Student: The target is a DUF952 domain-containing protein from Cyanophyceae.

Target sequence: MLFHIVESTNWAAAKERGMYEPDSLAAEGFIHLSKEQQVSGTVERFYKGRSDLVILEIDPKLLQASLCYDQVPGHGVFPHLYGPLNLEAVVRVWTIDSFFDSLNQHK

Starting minibinder sequence: GEEEEKERIKEEIRRVPLDNIATVARNFYQAYAVLGDKELAYRIYKEALENPKVQRELRSKIARKFLERAKEYIEEGKPFRP

A model of the two together, with the target as the first chain:
């Protein structure tokens, strides 16, 4: 499974529109995804102290846009989605706390 | 090692036709952010502008904004995530 961190209001808006098209598509050309073990580091780098976030759990087999595993210099290999996220690929939505609680129980 | 990995990335860029904005965006990222090769990134950008298949996608506001942003990265030399 892959993961994506997003503001809960932006996720609500995406559900109403029927597609998730974050600003990173225009700014960078892709959506930043994370492997399970990368979520903690991404939260620390970019979302420290935030309480308005959810984590999308994504089945990569259900993605319609091109999924690539790209080098991020200094940080390793990360999944990048080169196009919109089709909502059918989102199989679960977590709070930050519930995600990390689940990791501790299933590890 | 590292030089072998960079050469694999360059070969992948050469192999993949720039037929859509997703492919342009990925090849641009690989050249600019991973290889640090601004000349290759510029060639990818220029080729995309001249490709009729990519031009048809520029009806999309997102695709147009990405190409404008790609030009800015090349001209300003910014890191990919500010």
């Amino acid at each position: 499974m892959l993961f994506h961190i997003v503001e809960s209001t932006n996720w609500a808006a995406a559900k109403e529109r029927g597609m998730y098209e974050p600003d990173s598509l225009a700014a960078e050309g892709f959506i930043h995804l994370s492997k399970e073990q990368q979520v903690s580091g991404t939260v620390e780098r970019f979302y420290k102290g935030r309480s308005d976030l959810v984590i999308l759990e994504i089945d990569p087999k259900l993605l319609q846009a091109s999924l690539c595993y790209d080098q991020v210099p200094g940080h390793g290999v990360f999944p990048h989605l080169y196009g919109p996220l089709n909502l059918e690929a989102v199989v679960r939505v977590w709070t930050i706390d519930s995600f990390f609680d689940s990791l501790n129980q299933h590890k | 090692g590292e030089e072998e990995e960079k050469e694999r990335i360059k070969e992948e860029i050469r192999r993949v036709p720039l037929d859509n904005i997703a492919t342009v965006a990925r090849n641009f990222y690989q050249a600019y952010a991973v290889l640090g090769d601004k000349e290759l990134a510029y060639r990818i950008y220029k080729e995309a502008l001249e490709n009729p298949k990519v031009q048809r996608e520029l009806r999309s506001k997102i695709a147009r904004k990405f190409l404008e942003r790609a030009k800015e990265y090349i001209e300003e030399g910014k890191p990919f995530r500010p």

Tutor: All the structures and binding outcomes here are predicted, and none is measured.

Student: What does N27A, in the binder's second helix, do?

Tutor: It is predicted to weaken binding greatly, so the starting design remains the baseline. Neither Asn27 nor the alanine keeps a steady contact with the target. Elsewhere, binder Ile62 loses target Ala26, and binder Arg81 loses its hydrogen bond and packing with target His32. The asparagine may support the interface indirectly, by helping to set the binder's shape.

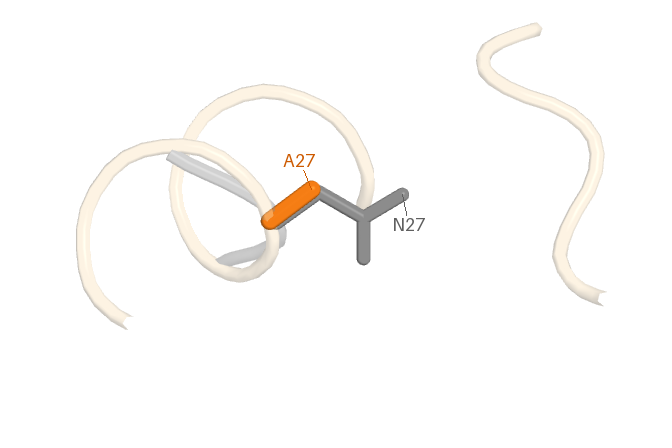
The N27A change, old side chain in gray and new in orange, with no target residue (otherwise blue) near enough to draw. Only one of the repeated predictions is pictured each time, with dashes for its possible hydrogen bonds; the discussion ignores those that don't recur across predictions.

Student: What about F66H, in the fifth helix?

Tutor: The predicted effect is strongly negative. Binder Phe66 lies against target Glu28 and Gly29, whereas with histidine the binder cannot be placed reliably. Glycine leaves its backbone exposed, and a broad nonpolar ring may cover that surface better than a smaller, polar one.

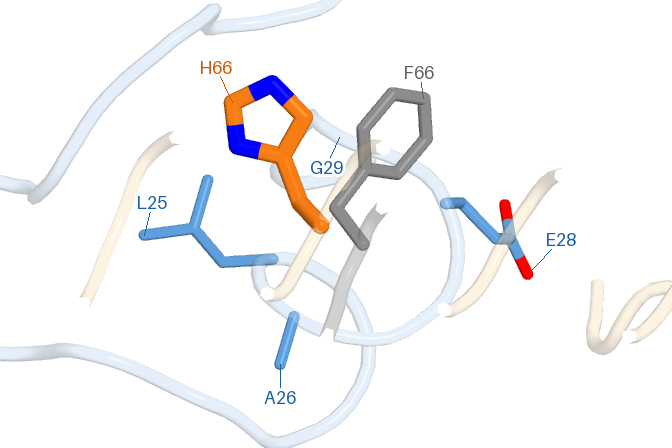
F66H beside target Leu25, Ala26, Glu28 and Gly29.

Student: A33V adds a little bulk to the second helix. How does it fare?

Tutor: This variant is predicted to bind worse. Binder Ala33 only grazes target Pro73, while valine rests against it, so the added contact does not explain the loss. One possible cost is that valine, which branches close to the backbone, suits a helix less well than alanine.

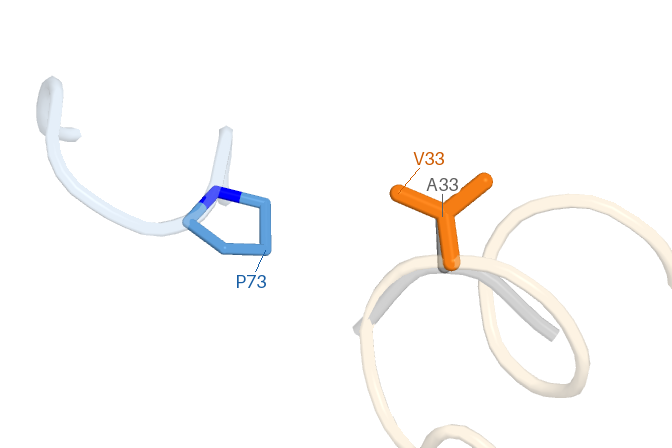
A33V next to target Pro73.

Student: And R26W, in the same helix?

Tutor: Predicted binding is far weaker. Binder Arg26 lies against target Cys68 and Tyr82 and forms a salt bridge with target Asp70. The tryptophan variant has no dependable placement. Its rigid ring offers packing surface, but no positive charge to pair with the aspartate.

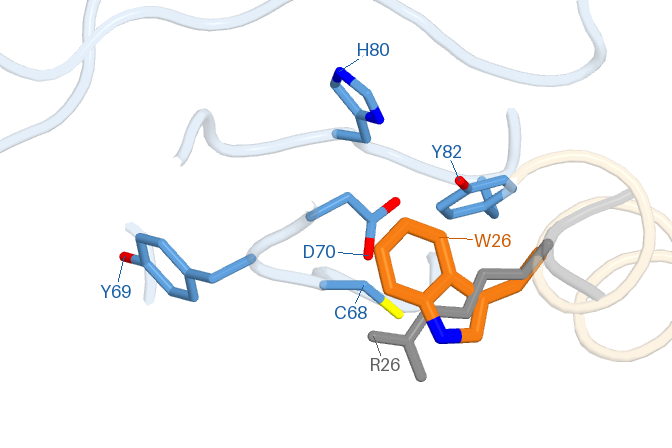
R26W overlaid on the baseline's pose, with target Cys68, Tyr69, Asp70, His80 and Tyr82.

Student: What happens with I62H, in the fifth helix?

Tutor: The predicted effect is negative. Binder Ile62 nestles against target Glu21, Leu25 and Ala26, but histidine only brushes Glu21 and Ala26. Binder Arg81 also loses its hold on target His32. An aliphatic side chain seems a better match for the patch around the target's leucine.

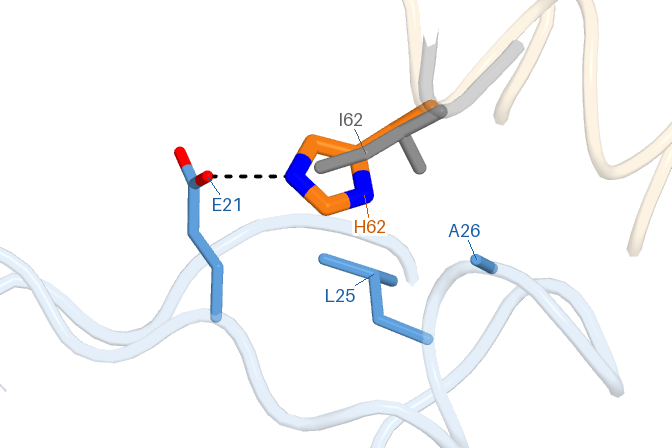
I62H with target Glu21, Leu25 and Ala26.

Student: Y29L trades a ring in the second helix for a branched chain. What follows?

Tutor: It is predicted to bind much worse. Binder Tyr29 contacts target Phe30, Asp70 and His80 and hydrogen-bonds to the backbone of target Gln71. With leucine, the binding arrangement becomes uncertain. Leucine has neither the ring nor the hydroxyl, which suggests that being hydrophobic is not enough here.

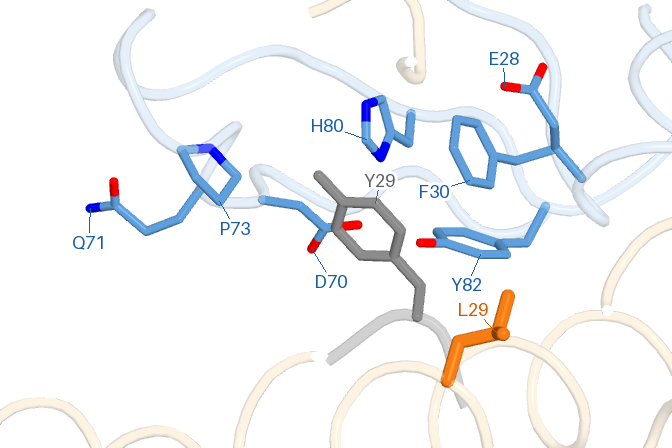
Y29L overlaid on the baseline's pose, among target residues including Phe30, Asp70, Gln71 and His80.

Student: Back in the fifth helix, what does F66T do?

Tutor: It is predicted to weaken binding. Where binder Phe66 covers target Glu28 and Gly29, threonine merely skims target Leu25, Ala26 and Gly29. Binder Ile62 loses target Ala26, and binder Tyr73 loses its hydrogen bond to the backbone of target Ala27. Binder Arg81 trades its hydrogen bond with target His32 for one with target Tyr47 and another from its own backbone to target Glu28. Threonine may be too small, letting the interface shift.

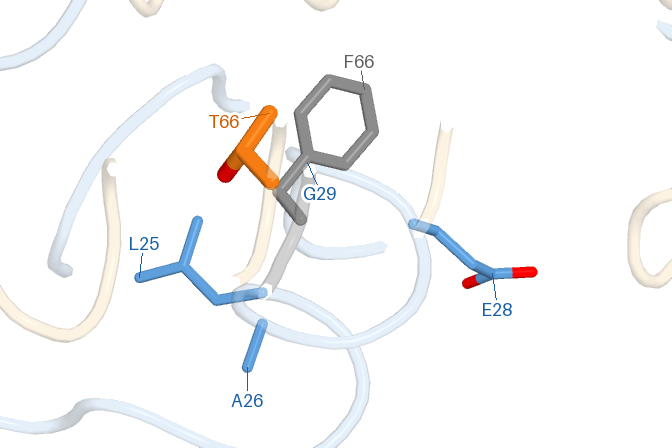
F66T near target Leu25, Ala26, Glu28 and Gly29.

Student: How does a short polar side chain do, with R26N?

Tutor: The predicted effect is sharply negative, and no convincing complex emerges. Asparagine is neutral and much shorter than binder Arg26, so it cannot make the salt bridge to target Asp70 and probably offers less surface to target Cys68 and Tyr82.

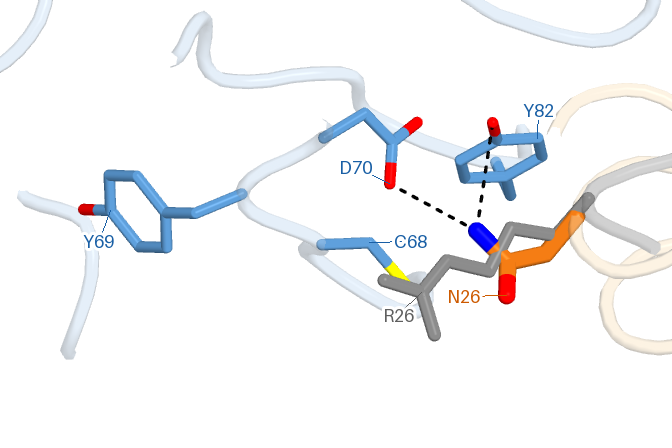
R26N with target Cys68, Tyr69, Asp70 and Tyr82.

Student: And R26Y at that position?

Tutor: This too is predicted to bind far worse, again without a trustworthy placement. Tyrosine can pack and hydrogen-bond, but like tryptophan and asparagine it is uncharged. The three results point to the pairing with target Asp70, though arginine's length and flexibility may also matter.

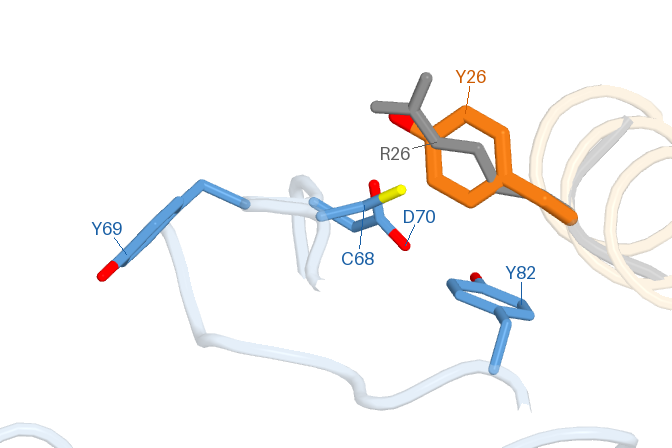
R26Y overlaid on the baseline's pose, beside target Cys68, Tyr69, Asp70 and Tyr82.

Student: What comes of Y29T?

Tutor: Binding is predicted to weaken greatly, and the binder's position is left unresolved. Threonine has a hydroxyl, but probably holds it too close to the helix to reach the backbone of target Gln71. It also has no ring to lay against target Phe30 and His80.

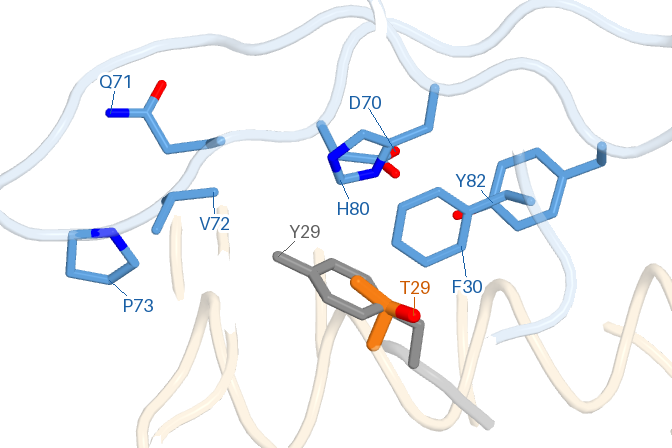
Y29T among target residues including Phe30, Asp70, Gln71 and His80.

Student: F80M sits in the loop near the binder's C-terminus. How does that step go?

Tutor: It is predicted to strengthen binding, and F80M enters the baseline. Binder Phe80 contacts target Glu28 and Phe30, while methionine keeps only Glu28, and binder Ile62 loses target Ala26. These losses do not account for the gain. A flexible methionine may simply settle here more easily than a rigid ring.

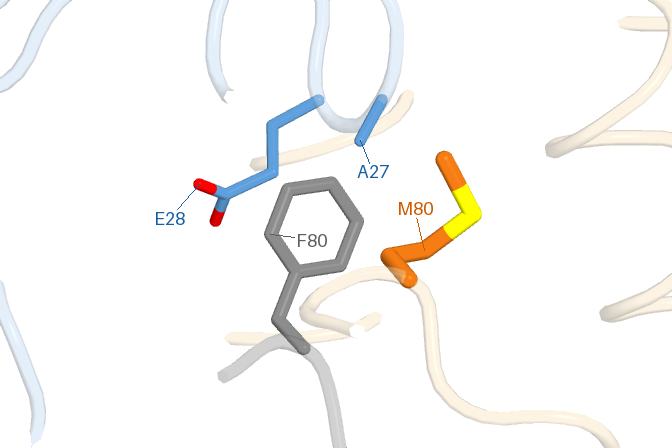
F80M with the previous binder overlaid on the new pose, beside target Ala27 and Glu28.

Student: On that baseline, what does F66L do?

Tutor: The predicted effect is heavily negative. Binder Phe66 now has a backbone-to-backbone hydrogen bond with target Ala26, besides its packing against target Glu28 and Gly29. The leucine variant finds no reliable fit. Leucine is also nonpolar and has the same backbone groups, so the ring's size and flat face are probably what count.

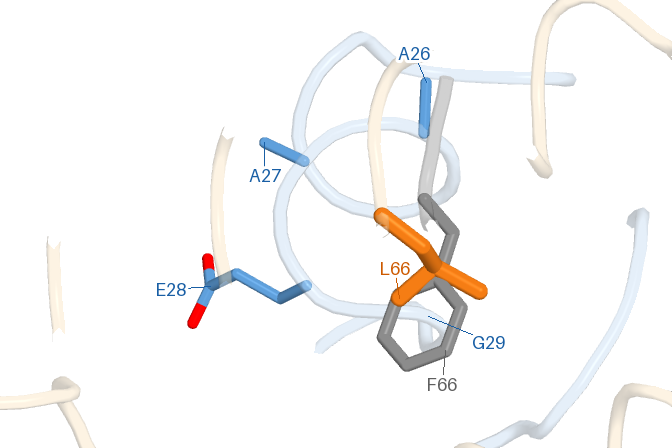
F66L with target Ala26, Ala27, Glu28 and Gly29.

Student: What about A33F in the second helix?

Tutor: That design is predicted to bind much worse. Like alanine, phenylalanine makes only glancing contact with target Pro73, so the contacts leave the drop unexplained. Taken with the valine result, it suggests that this binder position tolerates extra bulk poorly.

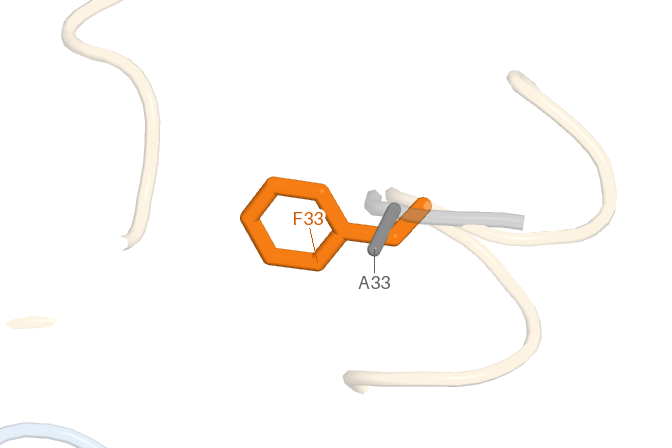
A33F, with no target residue close enough to draw.

Student: K65M removes a charge from the fifth helix. What is the result?

Tutor: A large loss in predicted binding. Binder Lys65 and the methionine both lean on target Ala26, so the contacts show no cause. The lysine's charge might complement this acidic region of the target from a distance, or stabilize the binder itself.

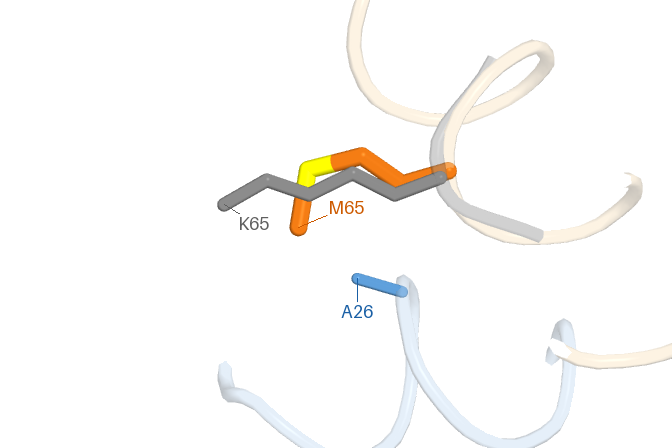
K65M next to target Ala26.

Student: And Q30T, in the second helix?

Tutor: It is predicted to bind worse. Binder Gln30 lightly touches target Asp70, and threonine keeps no lasting contact. Its shorter reach or its lower preference for helices could be responsible.

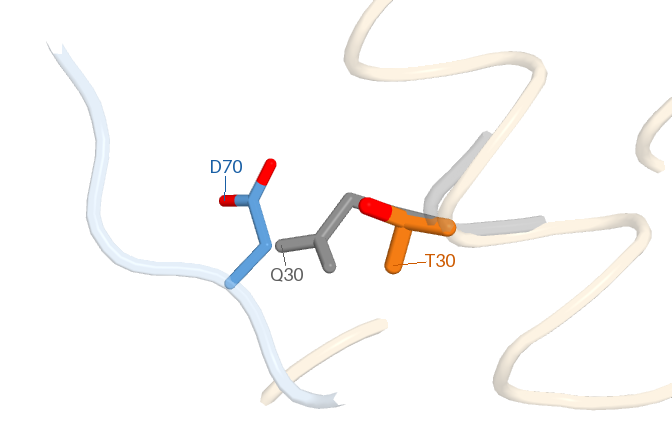
Q30T near target Asp70.

Student: How does I62R turn out?

Tutor: It is predicted to weaken binding considerably. In this baseline, binder Ile62 sits against target Glu21 and Leu25. Arginine keeps Leu25 and reaches target Pro84, but gives up Glu21 without forming a salt bridge to it. As with histidine, a polar replacement seems to suit the site less than a compact nonpolar side chain.

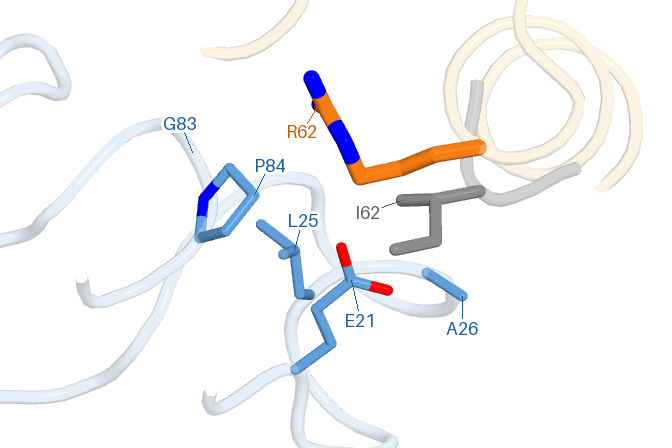
I62R with target Glu21, Leu25, Ala26, Gly83 and Pro84.

Student: What does R69N, farther along the fifth helix, do?

Tutor: The predicted effect is positive, so R69N joins F80M in the baseline. Binder Arg69 rests against target Ala27, whereas asparagine hydrogen-bonds to the backbone of target Ala26. Binder Ile62 also regains its contact with that Ala26. Alanine offers polar partners only through its backbone, and a short amide that engages it may help seat the helix.

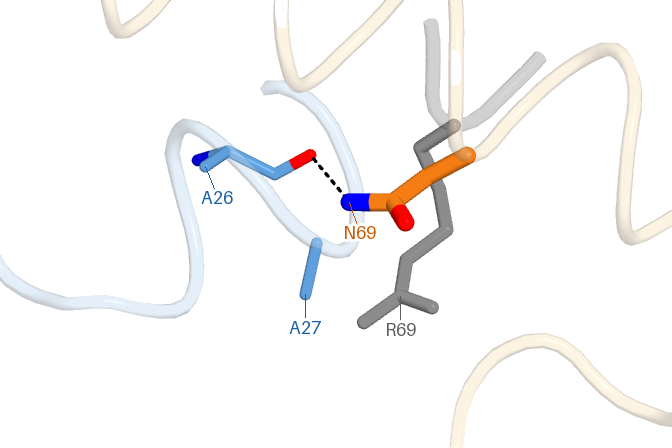
R69N beside target Ala26 and Ala27.

Student: And I44V, in the third helix?

Tutor: Predicted binding is essentially unchanged, and the baseline keeps Ile44. Neither side chain has a steady contact with the target, and the binder appears to tolerate one less carbon there.

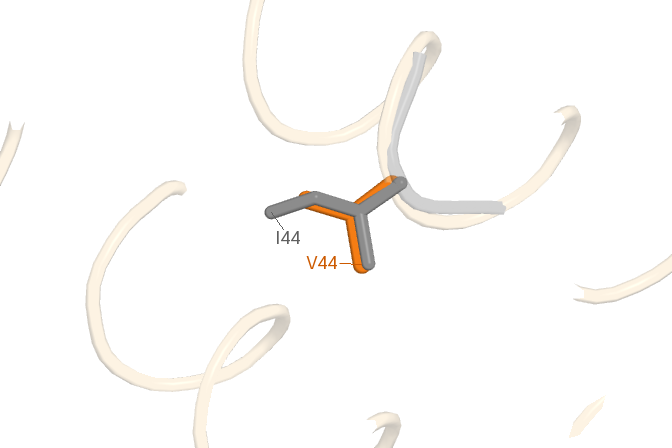
I44V, with no target residue near enough to show.

Student: Which design comes out best overall?

Tutor: The one carrying F80M and R69N. It is predicted to bind better than the starting design, and its interface is modelled with confidence.

Final sequence: GEEEEKERIKEEIRRVPLDNIATVARNFYQAYAVLGDKELAYRIYKEALENPKVQRELRSKIARKFLENAKEYIEEGKPMRP

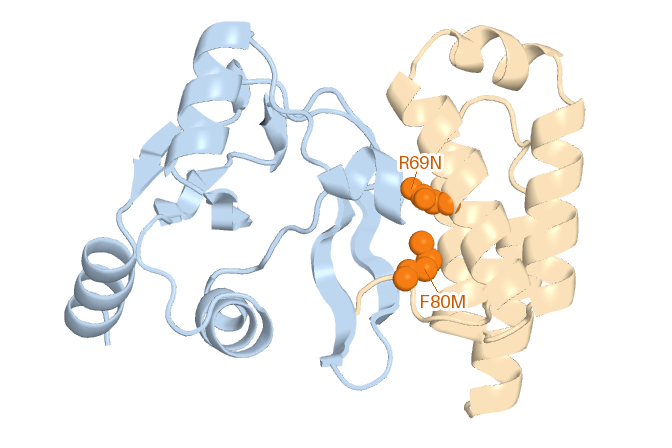
The whole final complex, target in pale blue and binder in pale orange, with the side chains from F80M and R69N as orange spheres.

Student: So what does this target want from a binder?

Tutor: The predictions favor two anchors on the binder's second helix. Arg26 supplies a long, positive side chain for target Asp70, and Tyr29 supplies a ring for target Phe30 and His80 and a hydrogen bond to the backbone of target Gln71. Binder Ala22 and Ala25 meet target Tyr82, and binder Val34 meets target Gln71, though no step varies them.

Facing the target's stretch from Leu25 to Gly29, the favored binder residues are nonpolar Ile62, charged Lys65, aromatic Phe66 and the short amide Asn69, which, like binder Tyr73, hydrogen-bonds to the target's backbone. In the binder's loop, flexible Met80 is preferred to phenylalanine beside target Glu28, while binder Arg81 engages target His32 and Phe46.

On the binder, the predictions argue against removing the charge at 26, shrinking or losing the rings at 29 and 66, making 62 polar or enlarging 33. They also favor keeping binder Asn27 and Gln30, even though these have little or no direct contact with the target.